Client: The target is the molybdopterin synthase sulfur carrier subunit from Pseudomonadota.

Its sequence: MLQVDLSFDLQHFSHGLESLQIEAATVRELLEKLDIRFPGLSAKIQKDMAVTINGVIYEDALLEPIEDGSEIYFIPKISGG

The starting minibinder: NKYKPPGSKKERIKFLKNLSKAKNPEEIKEVFEEYLSQITDEEDKKEVIELYEKIKPAFEKSANQ

Consultant: The structures here are computed, and every effect on binding is a prediction rather than a measurement.

Client: What does K23->E do in the binder?

Consultant: By the model, this mutant is about as likely to bind as the start, which remains the working design. Binder position 23 lies in a loop and rests against the target's F8 as either lysine or glutamate. Reversing the charge makes little difference, which suggests that this contact does not depend on it.

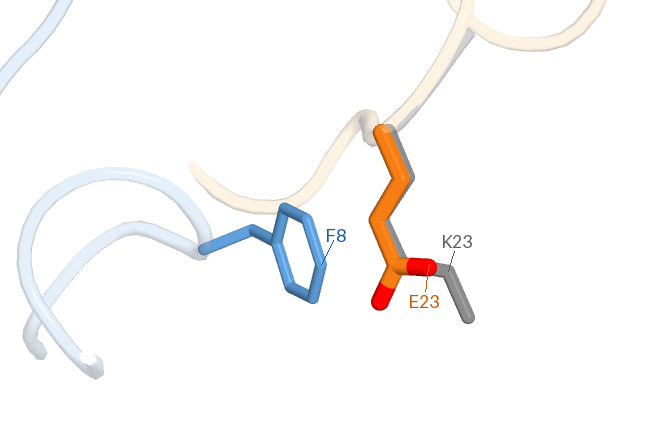
K23->E beside the target's F8, with the old side chain gray, the new one orange and target residues blue. Dashes in these pictures mark polar contacts in a single prediction; the description keeps to bonds found in a majority of the models.

Client: How about N1->R/L16->Y?

Consultant: That pair is less likely to bind, by the model, and is dropped. Binder loop residue 1 keeps its backbone hydrogen bond to the target's E59. In helix 1, the binder's L16 lies against target residues T52, G55 and I57. Tyrosine keeps those contacts, reaches Y73 and hydrogen-bonds to the G55 backbone. Other packing rearranges, with binder R12 no longer resting on target G55. The larger ring may crowd this patch, but the two changes are not separated.

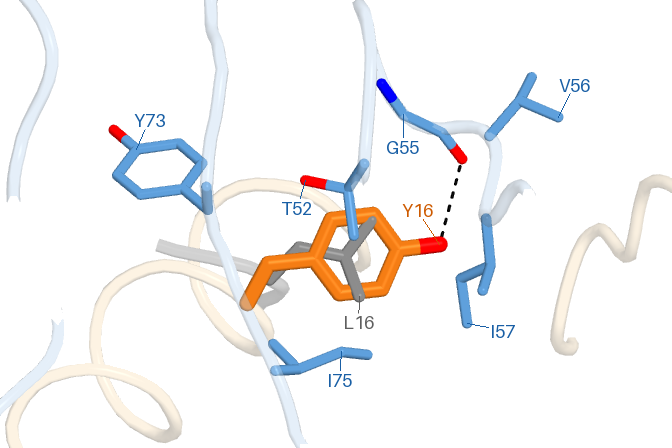
L16->Y among the target's T52, G55, I57 and Y73.

Client: And R12->Y/S20->L?

Consultant: The model makes this mutant far less likely to bind, so the working design stands. Both positions are in helix 1, where the binder's R12 hydrogen-bonds to the backbone of target G55, and binder S20 only grazes the target's S7, F8 and Y73 through I75. The mutant cannot be placed reliably on the target, leaving no new contacts to read. Losing arginine's bond or adding leucine's greasy bulk could each be responsible.

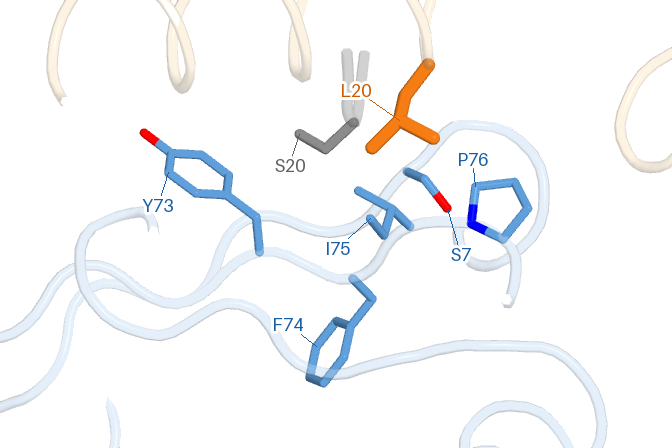
S20->L near the target's S7, Y73, F74 and I75.

Client: What happens with K9->R/K54->N?

Consultant: The predicted chance of binding hardly moves, and neither change is kept. Arginine at binder position 9, in helix 1, touches the target's N54 as lysine does. In helix 3, shortening the binder's K54 to asparagine nearly removes its contact with target I78, so that contact seems dispensable.

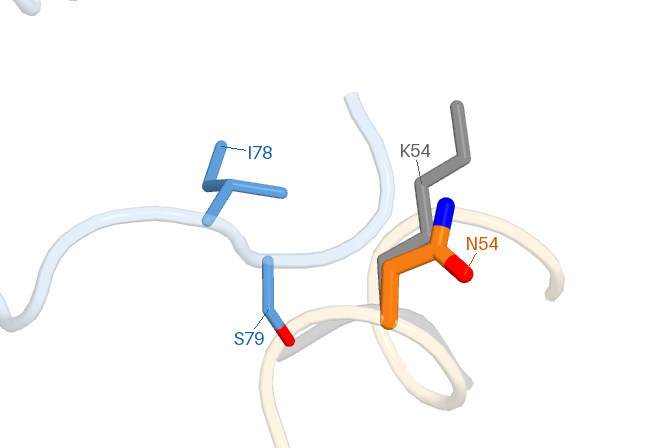
The binder's K54->N next to the target's I78 and S79.

Client: What about N1->Q alone?

Consultant: It is no more or less likely to bind, by the model, and is not adopted. The binder's first residue still bonds to the target's E59, backbone to backbone, an interaction that needs no particular side chain.

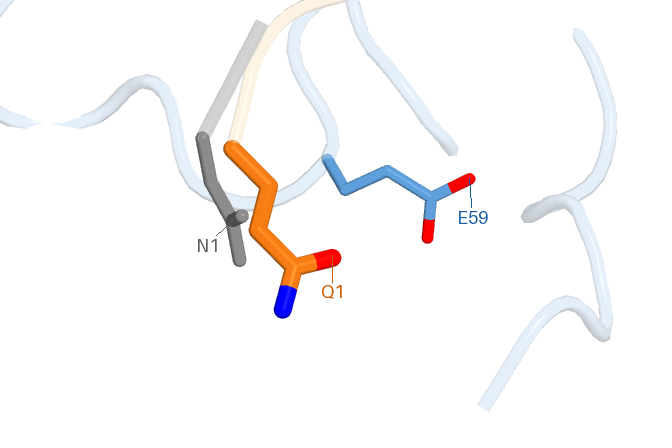
N1->Q beside the target's E59.

Client: How does P5->L/S20->A fare?

Consultant: Binding becomes less likely in the model, so the start is retained. Leucine in the binder's opening loop touches the target's I57, as proline does, and alanine at 20 settles against target Y73. The contacts do not clearly explain the decline. Proline may help by stiffening the loop, or the serine hydroxyl may be missed.

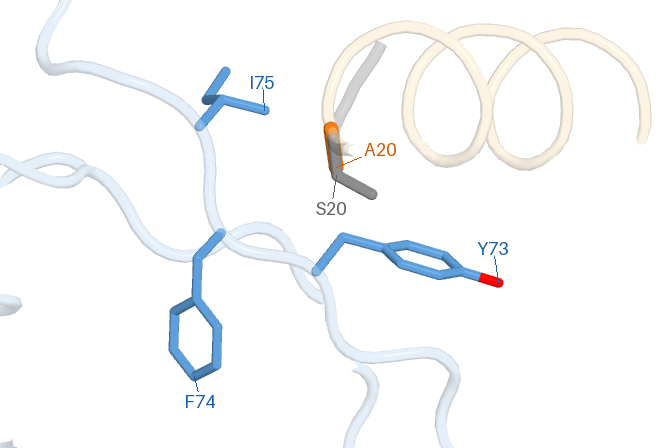
S20->A with the target's Y73, F74 and I75.

Client: And K2->F?

Consultant: The model finds it about equally likely to bind, and K2 stays. Either side chain at this binder loop position lies against the target's V56 and Y58. An aromatic ring apparently offers them little beyond what lysine's long carbon chain already supplies.

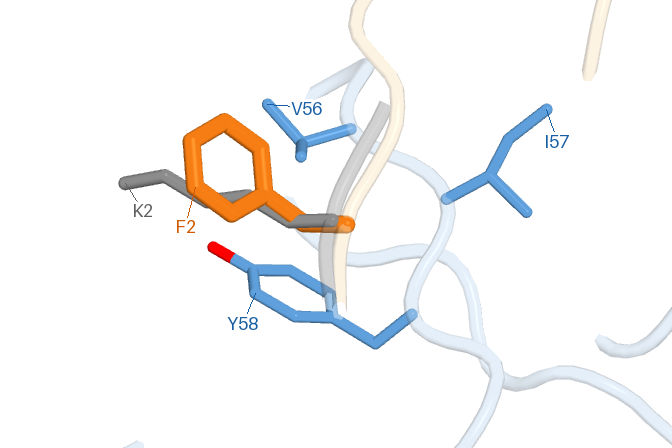
K2->F alongside the target's V56, I57 and Y58.

Client: What does K17->R do?

Consultant: It leaves the modelled likelihood of binding much the same, and the working design keeps lysine. From helix 1, both residues lean on the target's Y73. Both are long and positive, and arginine finds no additional partner.

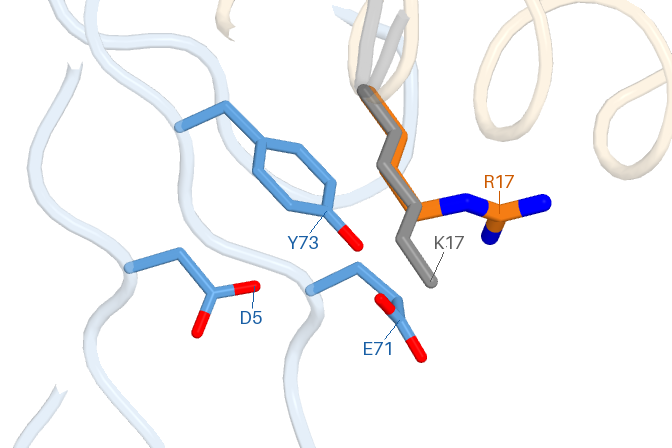
K17->R near the target's D5, E71 and Y73.

Client: What about Y3->D/S20->R?

Consultant: This mutant is about as likely to bind as the working design, by the model, and is not carried forward. The binder's R20 reaches the target's F8, Y73 and P76 and forms a salt bridge with D9. In the opening loop, binder D3 preserves the backbone bond to target I57 but brings a negative charge close to target E59. Elsewhere, binder K9 gains a salt bridge to target E71, while binder P5 and L19 lose their packing. Gains and losses may be cancelling.

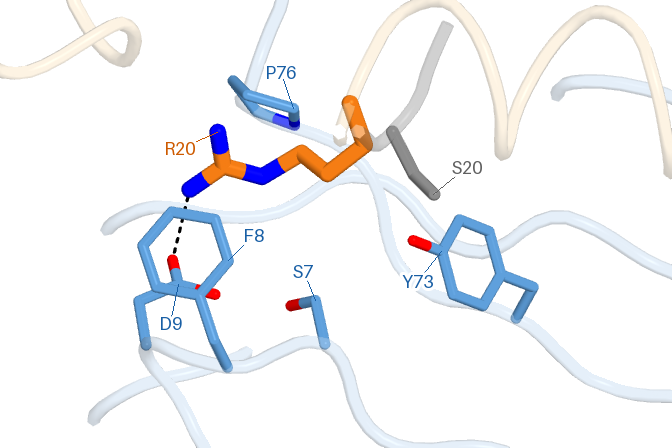
S20->R by the target's F8, D9, Y73 and P76, with the old binder laid onto the new pose.

Client: And K23->R?

Consultant: Predicted binding is essentially unchanged, so lysine stays. Arginine rests on the target's F8 just as lysine and glutamate do, and this binder loop position seems indifferent among the three.

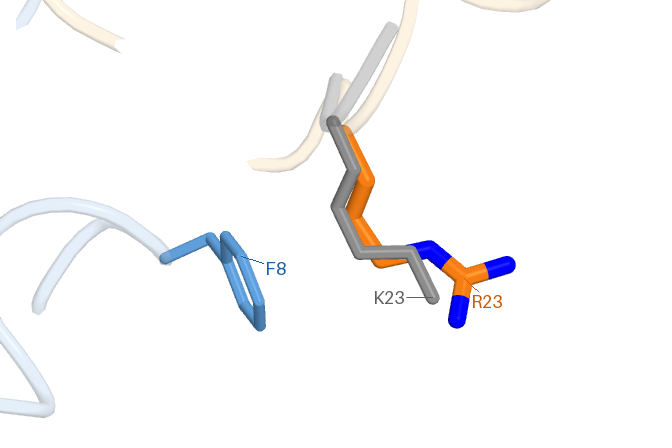
K23->R against the target's F8.

Client: How does S20->N/A58->N turn out?

Consultant: It is more likely to bind, by the model, and becomes the working design. The binder's S20 and A58 only skim the target. Now N20 hydrogen-bonds to the backbone of target D5 and F74 and sits against S7 and Y73. From helix 3, binder N58 bonds to the backbone of target K77 and S79. Asparagine's amide can both donate and accept hydrogen bonds, which suits exposed backbone. The binder's Y3 and L51 also gain contact with target I78, and binder I55 with target P76. Since the changes come together, neither earns the credit alone.

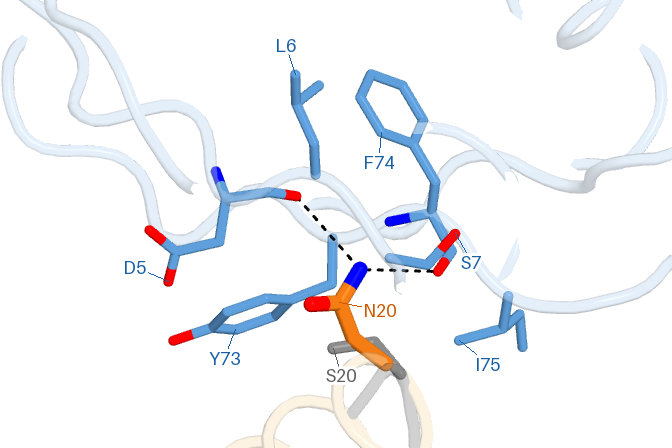
S20->N among the target's D5, S7, Y73 and F74.

Client: From there, what does P5->L/N20->S do?

Consultant: The model rates it far less likely to bind, and it is set aside. Serine at binder position 20 still touches the target's Y73 but gives up the S7 contact and the backbone bonds to D5 and F74. Binder L5 keeps proline's contact with target I57. The missing bonds are a plausible cause, although P5->L also appears in an earlier losing pair and may share the blame.

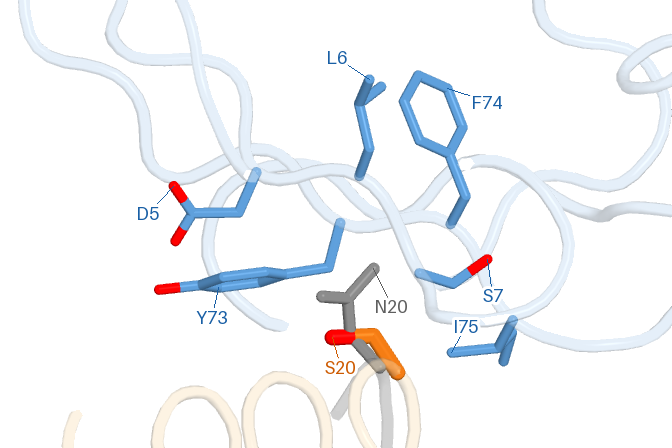
N20->S with the target's D5, S7, Y73 and F74.

Client: What about L51->G?

Consultant: This single change makes binding far less likely, by the model, so L51 stays. The leucine, in the binder's helix 3, rests against the target's I78. Glycine makes no lasting contact, and binder Y3 loses its hold on I78 too. Leucine probably supports a small hydrophobic cluster there, and flexible glycine may also weaken the helix.

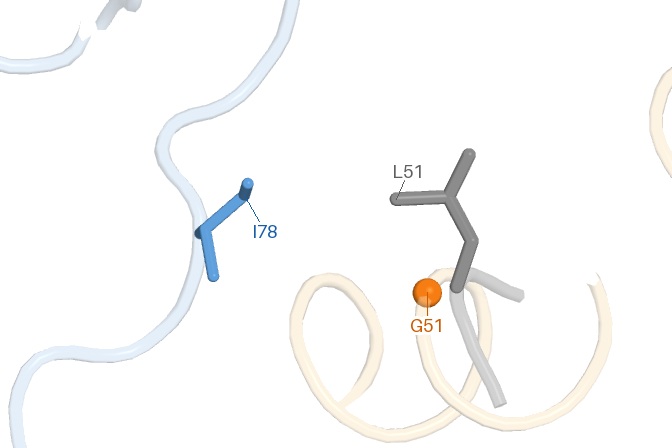
L51->G beside the target's I78.

Client: And Y3->R/N20->D?

Consultant: That mutant is far less likely to bind in the model and is not kept. Arginine at binder position 3 loses tyrosine's contacts with target I57 and I78. The binder's D20 bonds to target Y73 instead of the D5 and F74 backbone, possibly because aspartate's side chain cannot donate a hydrogen bond. The binder shifts, and its opening loop also loses the bond to target E59. A new salt bridge from binder K17 to target D5 does not make up for this. Either change could drive the shift.

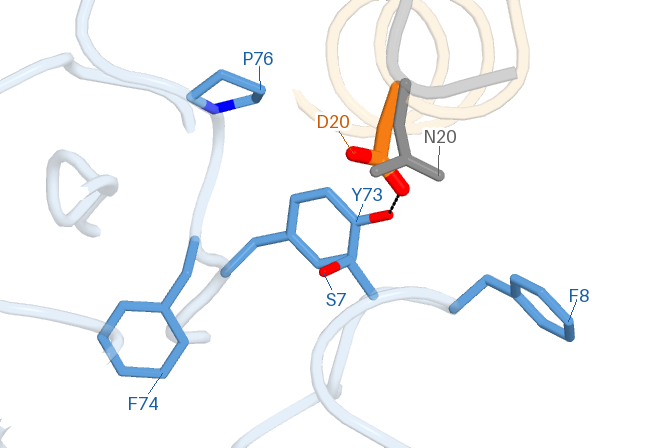
N20->D near the target's S7, Y73 and F74, with the old binder overlaid on the new pose.

Client: What happens with S62->I?

Consultant: By the model, the mutant is more likely to bind, and it takes over as the working design. In helix 3, the binder's S62 hydrogen-bonds to the target's D9 and K44 and touches D48. Isoleucine trades those bonds for packing against D9, D48 and P76, while binder Q65 picks up a hydrogen bond to target K44. The larger nonpolar side chain probably fits better against the proline ring and the carbon portions of the aspartates. Charged neighbours do not always call for a polar partner.

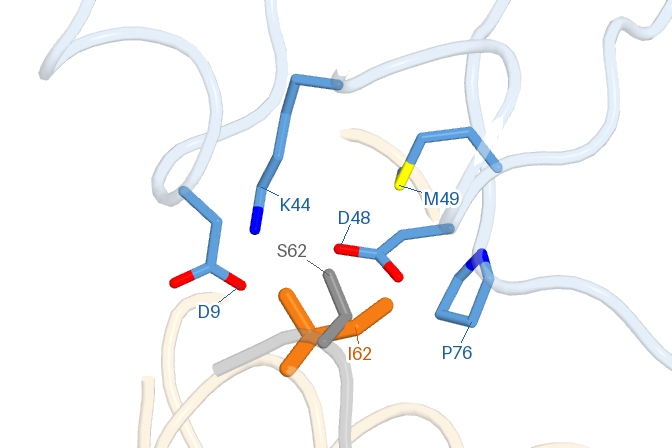
S62->I among the target's D9, K44, D48 and P76.

Client: How about L16->T/L19->V?

Consultant: The modelled chance of binding falls sharply, so both helix 1 leucines stay. The binder's L16 spans target T52, G55, I57 and I75, whereas threonine reaches only T52 and G55. Valine at 19 still touches target I75. Binder R12 also loses its bond to target G55, and binder Y3 and I55 come away from target I78. These shorter, beta-branched residues may fill the hydrophobic surface poorly and favor the helix less, though their separate effects are unknown.

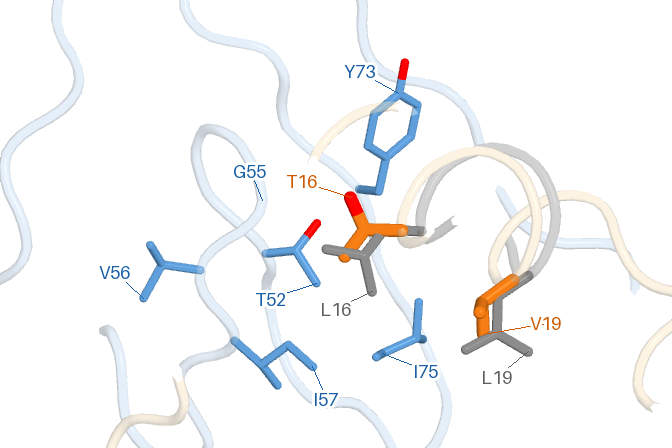
L16->T/L19->V facing the target's T52, G55, I57 and I75.

Client: And L19->K/N20->D?

Consultant: Binding is far less likely, by the model, and the working design is unchanged. Lysine at binder position 19 leaves the target's I75 and merely brushes I78. Binder D20 again exchanges the backbone bonds for one to target Y73. The binder moves, and its Y3 and P5 stop packing against target I57. A charge facing a hydrophobic patch and the loss of the amide could both contribute.

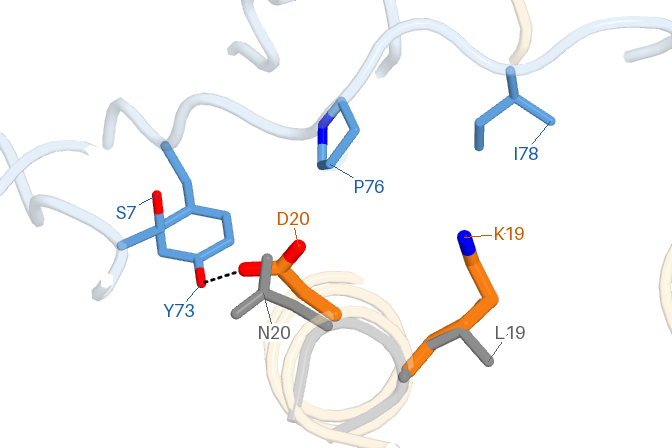
L19->K/N20->D near the target's S7, Y73, P76 and I78, with the old binder superimposed on the new pose.

Client: Which design comes out best overall?

Consultant: The one carrying S20->N/A58->N/S62->I. By the model, it is far more likely to bind than the start, and its interface is predicted with confidence.

Its sequence: NKYKPPGSKKERIKFLKNLNKAKNPEEIKEVFEEYLSQITDEEDKKEVIELYEKIKPNFEKIANQ

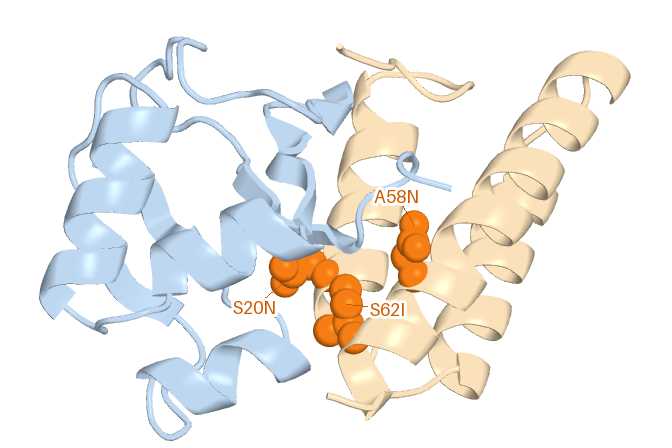
The whole final complex, with the target pale blue, the binder pale orange and the side chains of S20->N/A58->N/S62->I as orange spheres.

Client: So what does this target want from a binder?

Consultant: The predictions favor hydrophobic cover for the target's I57, I75, P76 and I78, bordered by hydrogen bonds to its backbone. In the binder's helix 1, that means leucines at 16 and 19, with R12 and N20 bonding to target backbone. In helix 3, it means leucine at 51, asparagine at 58 and isoleucine at 62, alongside the untested I55 and F59. The opening loop adds backbone bonds to target I57 and E59, with binder Y3 and P5 resting on I57. Of these preferences, only those at 51 and 62 rest on single changes; the others are inferred from pairs.

Binder positions 1, 2, 9, 17, 23 and 54 each accept at least one substitution with little predicted effect. The predictions argue against glycine at 51, and against combinations that shrink or enlarge L16, put a charge at 19, replace P5 or R12, put arginine at 3, or give up the amide at 20 for serine or aspartate.